The surface covered by this antibody Fv was a patch of largely hydrophobic strand residues, bordered by loops, a helix bearing charged side chains and the C-terminal tail. It belonged to the molybdopterin synthase sulfur carrier subunit from Alphaproteobacteria. Every structure and outcome here reflects a computed picture of the interface, with nothing measured at the bench.

Target: MKLLYFAWIRDDIGLDGEEISLPDGVKTVGELITLLKSRGDSYERGLRASEELKVAVNLEYANLDTPISDSDEVAFFPPVTGGKND

Starting design: VH: EVQLVQSGAEVKKPGSSVKVSCKASGGTLKLEAISWVRQAPGQGLEWMGAISPLFDTINYAQKFQGRVTITADESTSTAYMELSSLRSEDTAVYYCARSDSNSTLLEYWGQGTLVTVSS VL: NFMLTQPHSVSESPGKTVTISCTRSSGSIGSSFVQWYQQRPGSAPTTVIYEDNKRPSGVPDRFSGSIDSSSNSASLTISGLKTEDEADYYCQSNEDGTVILIFGGGTKLTVL

Folding the sequences together gives this model.
């Protein structure tokens, strides 16, 4: 699975993207976010407004319930406001 | 490498329209926003509007509402700005600028396109 | 629906420090990020400060940004001034909760 991080999400995580192997139990965008946030403080901070984050799966706008697979590309963007006052 | 290449300079008559192109490379236009910013001679920067293809949103500055049209063609990675009912005050350099979707930072700028409106 | 006000011009000698202000007319300066752009004659703007106080790669650490809630303003500070810093500087913010951008009027920095 390919992951892309944009704007202050990229700055907080410290990567513009990465590749991971998707665990079998992680089936949705929401579950993926929970997995990523468990990796450490930078991910917790970068993904802090998880219900307000904007996500694309294979270049299509997605929501937390969107199904994912290990072959997908998932991109993370800040909320419409840039997330400054979360 | 991220680059924005704009169409060449234009000379227009009052009352006509101009359409400036902005070709993006080194990224994915679908995941980005393209803003249009103009600068009249000796004047400051003025935001005109932006398009965010992923979210299917277009936002215009109130001053330009009704005269400006911003579009994008994702197949050619090109954004367009069309300004109608041109006046001499519309003589300016027109920039396209690129941000991440939902970001308010104009991270990359095109070279600018001089539009001269003269009678 | 607010304005950002900058001084029209500032000047200072090489090696000194200058501060360029950016005052927000209504609402809180702290509610939306402030960016700072440098523009040299005949060139497109480039970013020197983003998200209030962050520097892009390649921008010297003598450039710094800050927010002052009491004066409702942002500031760009350039220490150790060089003749190459002579340029126009613009602050930029956005309407709160939107991607509608607002530029300050710009400040001409002269290094004498």
């Amino acid at each position: 699975m390919k992951l892309l991080y944009f704007a202050w999400i990229r700055d907080d995580i410290g990567l513009d993207g990465e590749e991971i192997s998707l665990p079998d139990g992680v089936k949705t965008v929401g579950e993926l976010i929970t997995l990523l946030k468990s990796r450490g403080d930078s991910y917790e901070r970068g993904l802090r407004a998880s219900e307000e984050l904007k996500v694309a799966v294979n270049l299509e706008y997605a929501n937390l319930d969107t199904p994912i697979s290990d072959s997908d590309e998932v991109a993370f963007f800040p909320p419409v406001t840039g997330g400054k006052n979360d | 490498e991220v680059q924005l290449v704009q169409s060449g300079a234009e000379v227009k008559k009052p009352g006509s329209s101009v359409k400036v192109s902005c070709k993006a490379s080194g990224g994915t236009l679908k995941l980005e926003a393209i803003s249009w910013v103009r600068q009249a001679p000796g004047q400051g920067l003025e935001w005109m509007g932006a398009i965010s293809p992923l979210f299917d949103t277009i936002n215009y500055a109130q001053k330009f509402q009704g005269r400006v049209t911003i579009t994008a063609d994702e197949s050619t990675s090109t954004a367009y700005m069309e300004l109608s009912s041109l006046r001499s005050e519309d003589t300016a350099v027109y920039y396209c600028a690129r941000s991440d979707s939902n970001s308010t930072l104009l991270e990359y700028w095109g070279q600018g396109t001089l539009v001269t409106v003269s009678s | 629906n607010f304005m950002l006000t900058q001084p029209h011009s500032v000047s200072e000698s090489p090696g000194k420090t200058v501060t360029i202000s950016c005052t927000r007319s209504s609402g809180s300066i702290g509610s939306s990020f402030v960016q700072w752009y440098q523009q040299r004659p005949g060139s497109a703007p480039t970013t020197v400060i983003y998200e209030d106080n962050k520097r892009p790669s390649g921008v010297p650490d003598r450039f710094s940004g800050s927010i002052d809630s009491s004066s409702n303003s942002a500031s760009l500070t350039i220490s150790g001034l060089k003749t190459e810093d002579e340029a126009d500087y613009y602050c930029q913010s956005n309407e709160d909760g939107t991607v509608i951008l607002i530029f300050g009027g710009g400040t001409k920095l002269t290094v004498l």

Numbering runs sequentially along each chain, and antibody residues are labelled heavy or light. Initially, the heavy chain gathered around target Phe6, Leu59 and Phe77, while the light chain reached target Asp11 and Lys84.

## Heavy position 31

Swapping heavy Leu31 to Tyr in CDR-H1 improved the modelled interface. Leucine had rested against target Phe6, Leu59 and Phe77. Tyrosine kept these partners, reached Leu4 and Ala75, and hydrogen-bonded to Glu73, suggesting that a ring with a polar tip suited this hydrophobic patch and its acidic edge. Nearby contacts shifted, and the swap was carried forward.

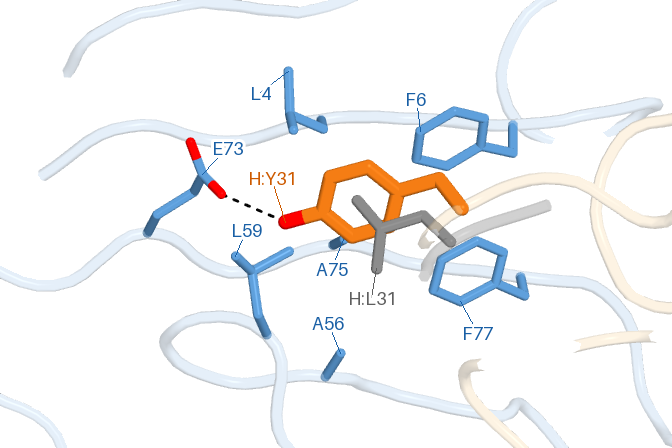
Heavy Leu31 (gray) to Tyr (orange), with target residues including Phe6, Glu73 and Phe77 in blue. Only one of the repeated predictions is pictured each time, with dashes for its possible hydrogen bonds; only those that persist from model to model count as bonds in the text.

## Heavy positions 101 and 102

Heavy Ser101 to Gly with heavy Asn102 to Gly, both in CDR-H3, was disfavored by the calculation. Serine's packing against target Phe77 dwindled. Asparagine's hydrogen bond to the target Pro78 backbone and its packing along Pro78 to Val80 gave way to a backbone hydrogen bond with Gly82. Either loss could have been responsible.

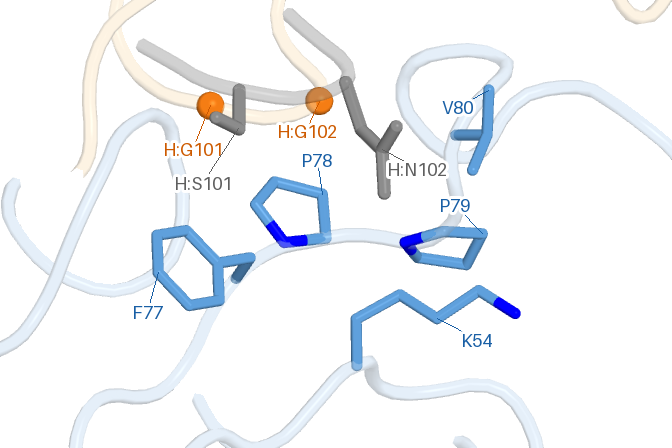
Heavy Ser101 and Asn102 to Gly, beside target Phe77 through Val80.

## Asparagine at light position 32

Predicted affinity held about steady with light Ser32 to Asn in CDR-L1. Serine had only grazed target Lys84, and the backbone hydrogen bond that asparagine made to it brought no evident benefit. Serine stayed.

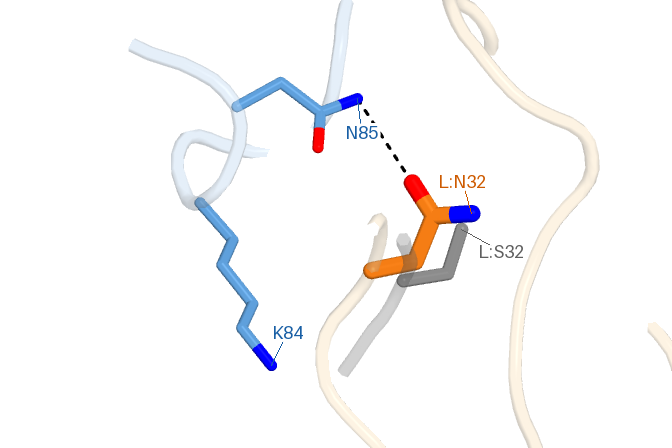
Light Ser32 to Asn, near target Lys84 and Asn85.

## Heavy position 101

With heavy Ser101 to Gly alone, predicted affinity fell sharply. Contact with target Phe77 became marginal, heavy Asp100 stopped packing against target Ala7, and light Tyr50 lost its hydrogen bond to target Asp11. Glycine may have loosened the loop in this setting, though that does not explain why the double glycine candidate suffered less.

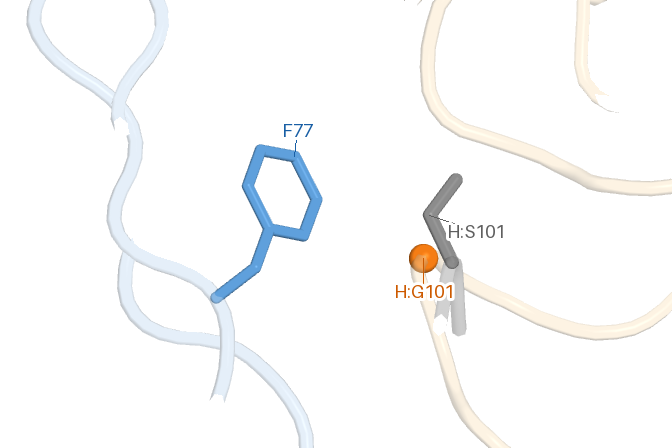
Heavy Ser101 to Gly, beside target Phe77.

## Heavy position 102 and light position 52

When heavy Asn102 to Gly was paired with light Asp52 to Asn in CDR-L2, the modelled interface deteriorated. Glycine surrendered the hold on target Pro78 and Pro79 and merely brushed Val80, against which light Val99 now packed. Neutralizing the aspartate removed a salt bridge to target Lys84, which also lost its hydrogen bond with the light Gly30 backbone. The costs of the two swaps could not be separated.

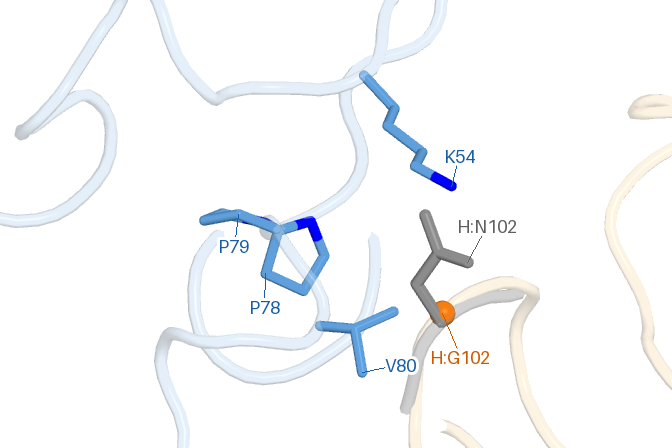
Heavy Asn102 to Gly, with target Lys54, Pro78, Pro79 and Val80.

## Light position 97

Light Gly97 to Asn in CDR-L3 was predicted to be harmful. Glycine had skimmed target Val80 and Thr81, whereas asparagine packed against Thr81. The contacts did not explain the decline, although the loop may have needed glycine's backbone freedom.

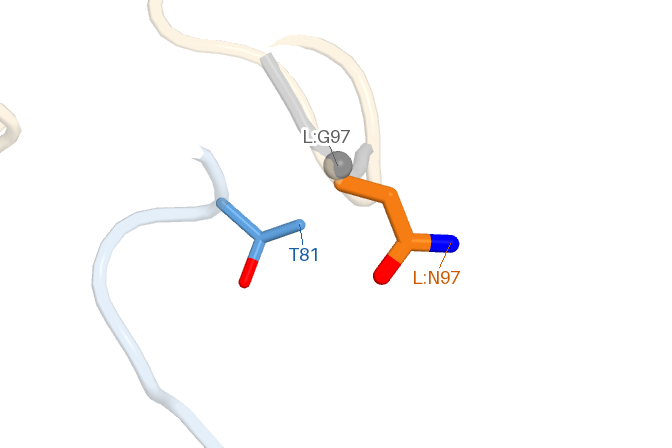
Light Gly97 to Asn, next to target Thr81.

## Aspartate at light position 32

Changing light Ser32 to Asp lowered predicted affinity. An acid might have been expected to pair with target Lys84, but serine's faint contact became only a backbone hydrogen bond, with no salt bridge. Heavy Asn102 also lost its packing against target Pro79, hinting at a disturbed fit along the tail.

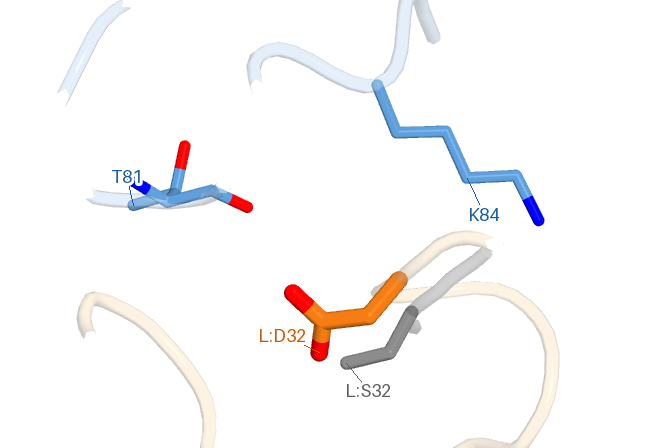
Light Ser32 to Asp, near target Thr81 and Lys84.

## Heavy positions 32 and 101

Heavy Glu32 to Tyr in CDR-H1, together with heavy Ser101 to Gly, was strongly favored by the calculation. Glutamate had found no lasting partner, whereas tyrosine lay against target Phe6. Glycine again made only glancing contact, with target Phe77 and Pro78, and heavy Leu54 regained packing against target Glu60.

Since the glycine swap alone had been strongly disfavored in the same background, the gain pointed to tyrosine, plausibly because an aromatic ring suited the phenylalanine better than a carboxylate did. Both swaps entered the best design so far.

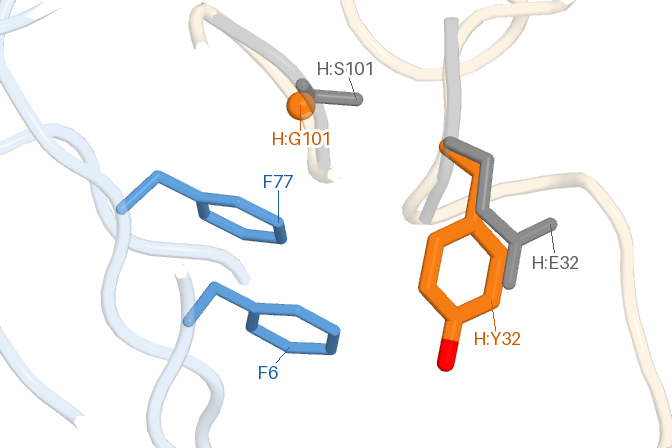
Heavy Glu32 to Tyr and Ser101 to Gly, with target Phe6 and Phe77.

## Glutamate at light position 32

The swap of light Ser32 to Glu was disfavored in the model. Like serine, glutamate hardly met target Lys84, and it only brushed Gly82. These contacts offered no clear cause, but neither acid tried here had profited from the nearby lysine.

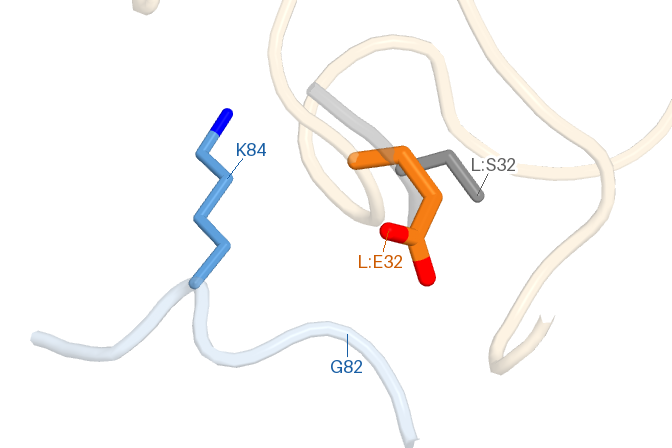
Light Ser32 to Glu, near target Gly82 and Lys84.

## Heavy position 32

After heavy Tyr32 to Val, the modelled interface deteriorated greatly. Tyrosine had leaned on target Phe6, but the valine candidate could not be placed reliably on the target, so its contacts were unknown. A short, branched side chain probably could not fill the ring's place.

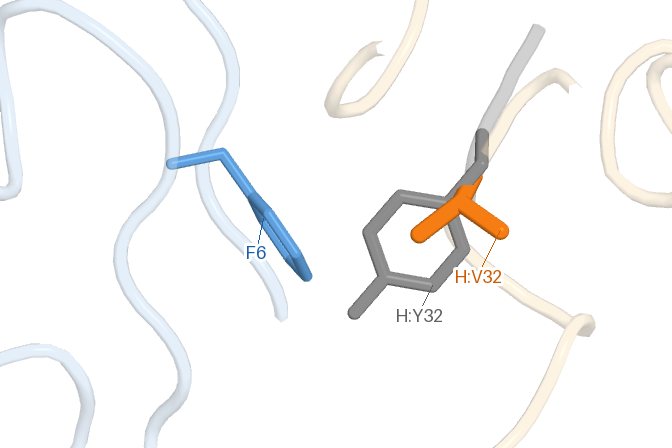
Heavy Tyr32 to Val, with target Phe6.

## Heavy positions 31 and 55

Combining heavy Tyr31 to Leu with heavy Phe55 to Val in CDR-H2 was predicted to be very harmful. Tyrosine had spanned the strand patch and bonded to target Glu73, while phenylalanine had lain against target Lys54, Tyr61 and Phe77. No trustworthy arrangement of the complex emerged. Removing both rings presumably sacrificed too much packing, in unknown shares.

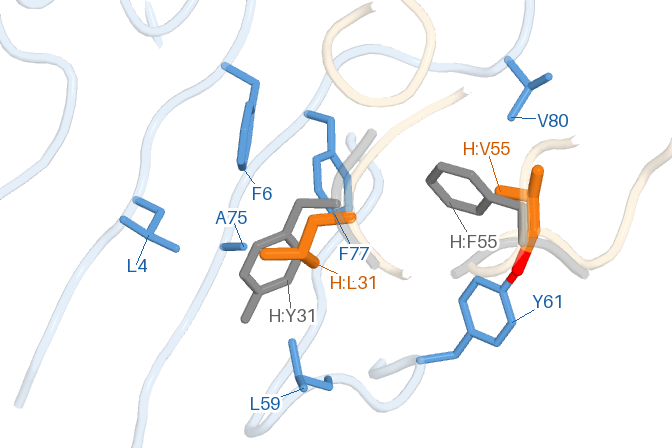
Heavy Tyr31 to Leu and Phe55 to Val, with target residues including Phe6, Tyr61 and Phe77.

## Heavy position 29

With heavy Leu29 to Phe in CDR-H1, predicted affinity rose. Neither side chain touched the target consistently, but the neighbors gained. Heavy Thr28 settled against target Leu59, and heavy Lys30 formed a hydrogen bond to that residue's backbone and a salt bridge to target Glu60. The larger residue may have braced the loop from within. This candidate became the best design so far.

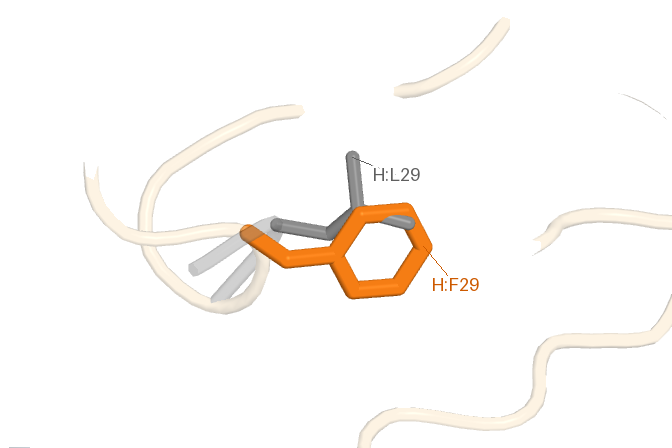
Heavy Leu29 to Phe, with no target residue close enough to be drawn.

## Heavy positions 55 and 104

Heavy Phe55 to Val, joined by heavy Thr104 to Asn in CDR-H3, caused a large fall in predicted affinity. Valine kept target Tyr61 but lost Lys54 and Phe77, and asparagine just grazed target Gly82, where threonine had made no stable contact. Heavy Lys30 and Leu54 let go of target Glu60, and new contacts from heavy Leu54 and Asn102 to target Tyr61 did not compensate. The missing ring was a plausible cause, though it was never tested alone.

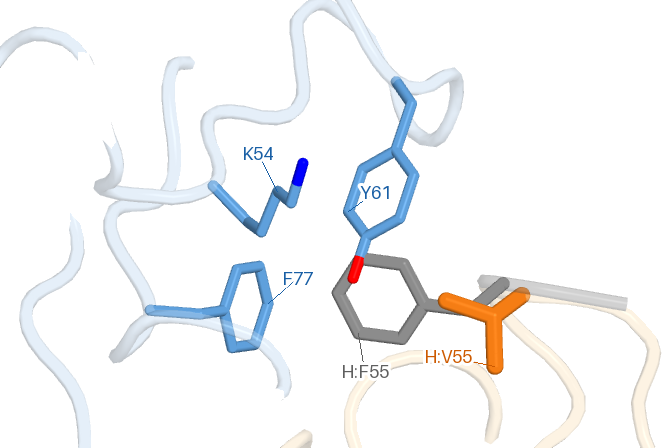
Heavy Phe55 to Val, with target Lys54, Tyr61 and Phe77.

## Heavy positions 31 and 32

Heavy Tyr31 to Leu with heavy Tyr32 to Ser was heavily disfavored by the calculation. Leucine retained only target Phe6 and Leu59, giving up the wider patch and the Glu73 hydrogen bond, while serine fell short of Phe6. Light Lys54 also lost a salt bridge to target Asp11. The result fitted the earlier evidence for aromatic side chains at both positions.

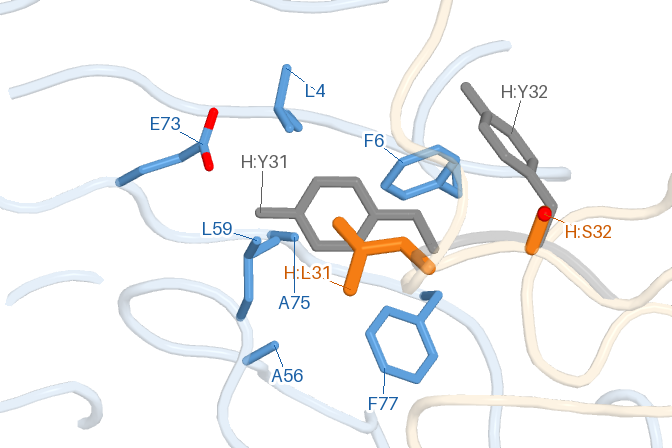
Heavy Tyr31 to Leu and Tyr32 to Ser, with target residues including Phe6, Leu59 and Glu73.

## Heavy position 100

Lengthening heavy Asp100 to Glu in CDR-H3 made the modelled interface deteriorate. Glutamate preserved the salt bridge to target Arg10, the hydrogen bond to the Ala7 backbone and the contact with Phe6. Packing against Ala7 disappeared, however, as did that of heavy Asn102 against target Pro78 and Pro79. The extra methylene probably displaced the loop.

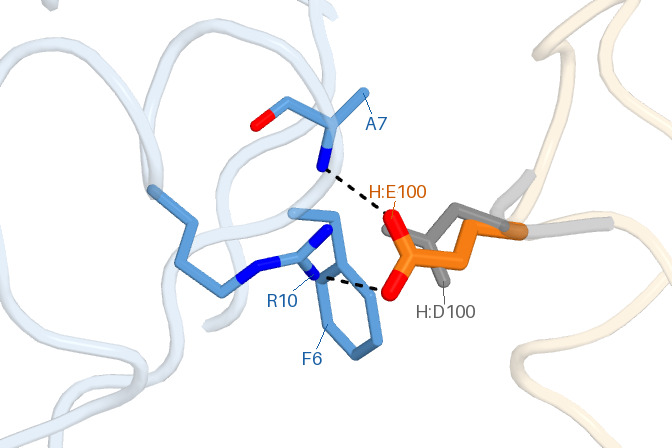
Heavy Asp100 to Glu, with target Phe6, Ala7 and Arg10.

## What the target asked of a binder

The best design overall carried heavy Leu29 to Phe, Leu31 to Tyr, Glu32 to Tyr and Ser101 to Gly. Its interface was modelled with confidence and was strongly favored over the starting one.

Final design: VH: EVQLVQSGAEVKKPGSSVKVSCKASGGTFKYYAISWVRQAPGQGLEWMGAISPLFDTINYAQKFQGRVTITADESTSTAYMELSSLRSEDTAVYYCARSDGNSTLLEYWGQGTLVTVSS VL: NFMLTQPHSVSESPGKTVTISCTRSSGSIGSSFVQWYQQRPGSAPTTVIYEDNKRPSGVPDRFSGSIDSSSNSASLTISGLKTEDEADYYCQSNEDGTVILIFGGGTKLTVL

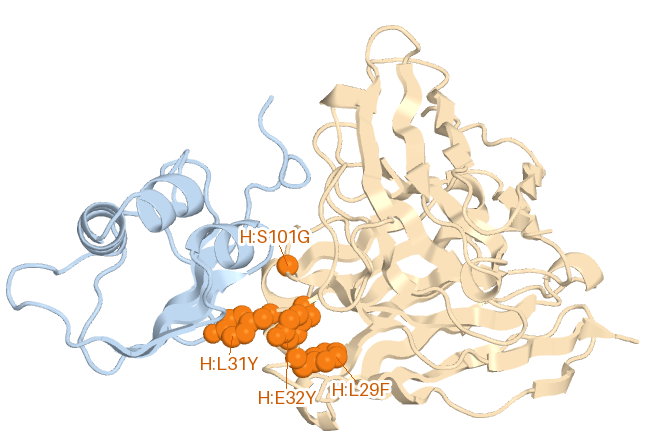
The final complex, with the target pale blue, the binder pale orange and the side chains that differ from the start as orange spheres.

The predictions favored aromatic coverage of the strand patch around target Phe6 and Phe77. Heavy Tyr31 supplied broad packing and a hydrogen bond to target Glu73, heavy Tyr32 added a ring against target Phe6, and heavy Phe29 appeared to support their loop. Heavy Phe55 and Asn102 also seemed worth keeping, on the evidence of paired swaps, and heavy position 100 was better served by the shorter acid opposite target Arg10.

The calculations discouraged shrinking the contacting rings, placing an acid at light position 32 and giving light position 97 an asparagine. Glycine in CDR-H3 called for caution, since heavy Gly101 was accepted only alongside heavy Tyr32 and was never shown to help by itself.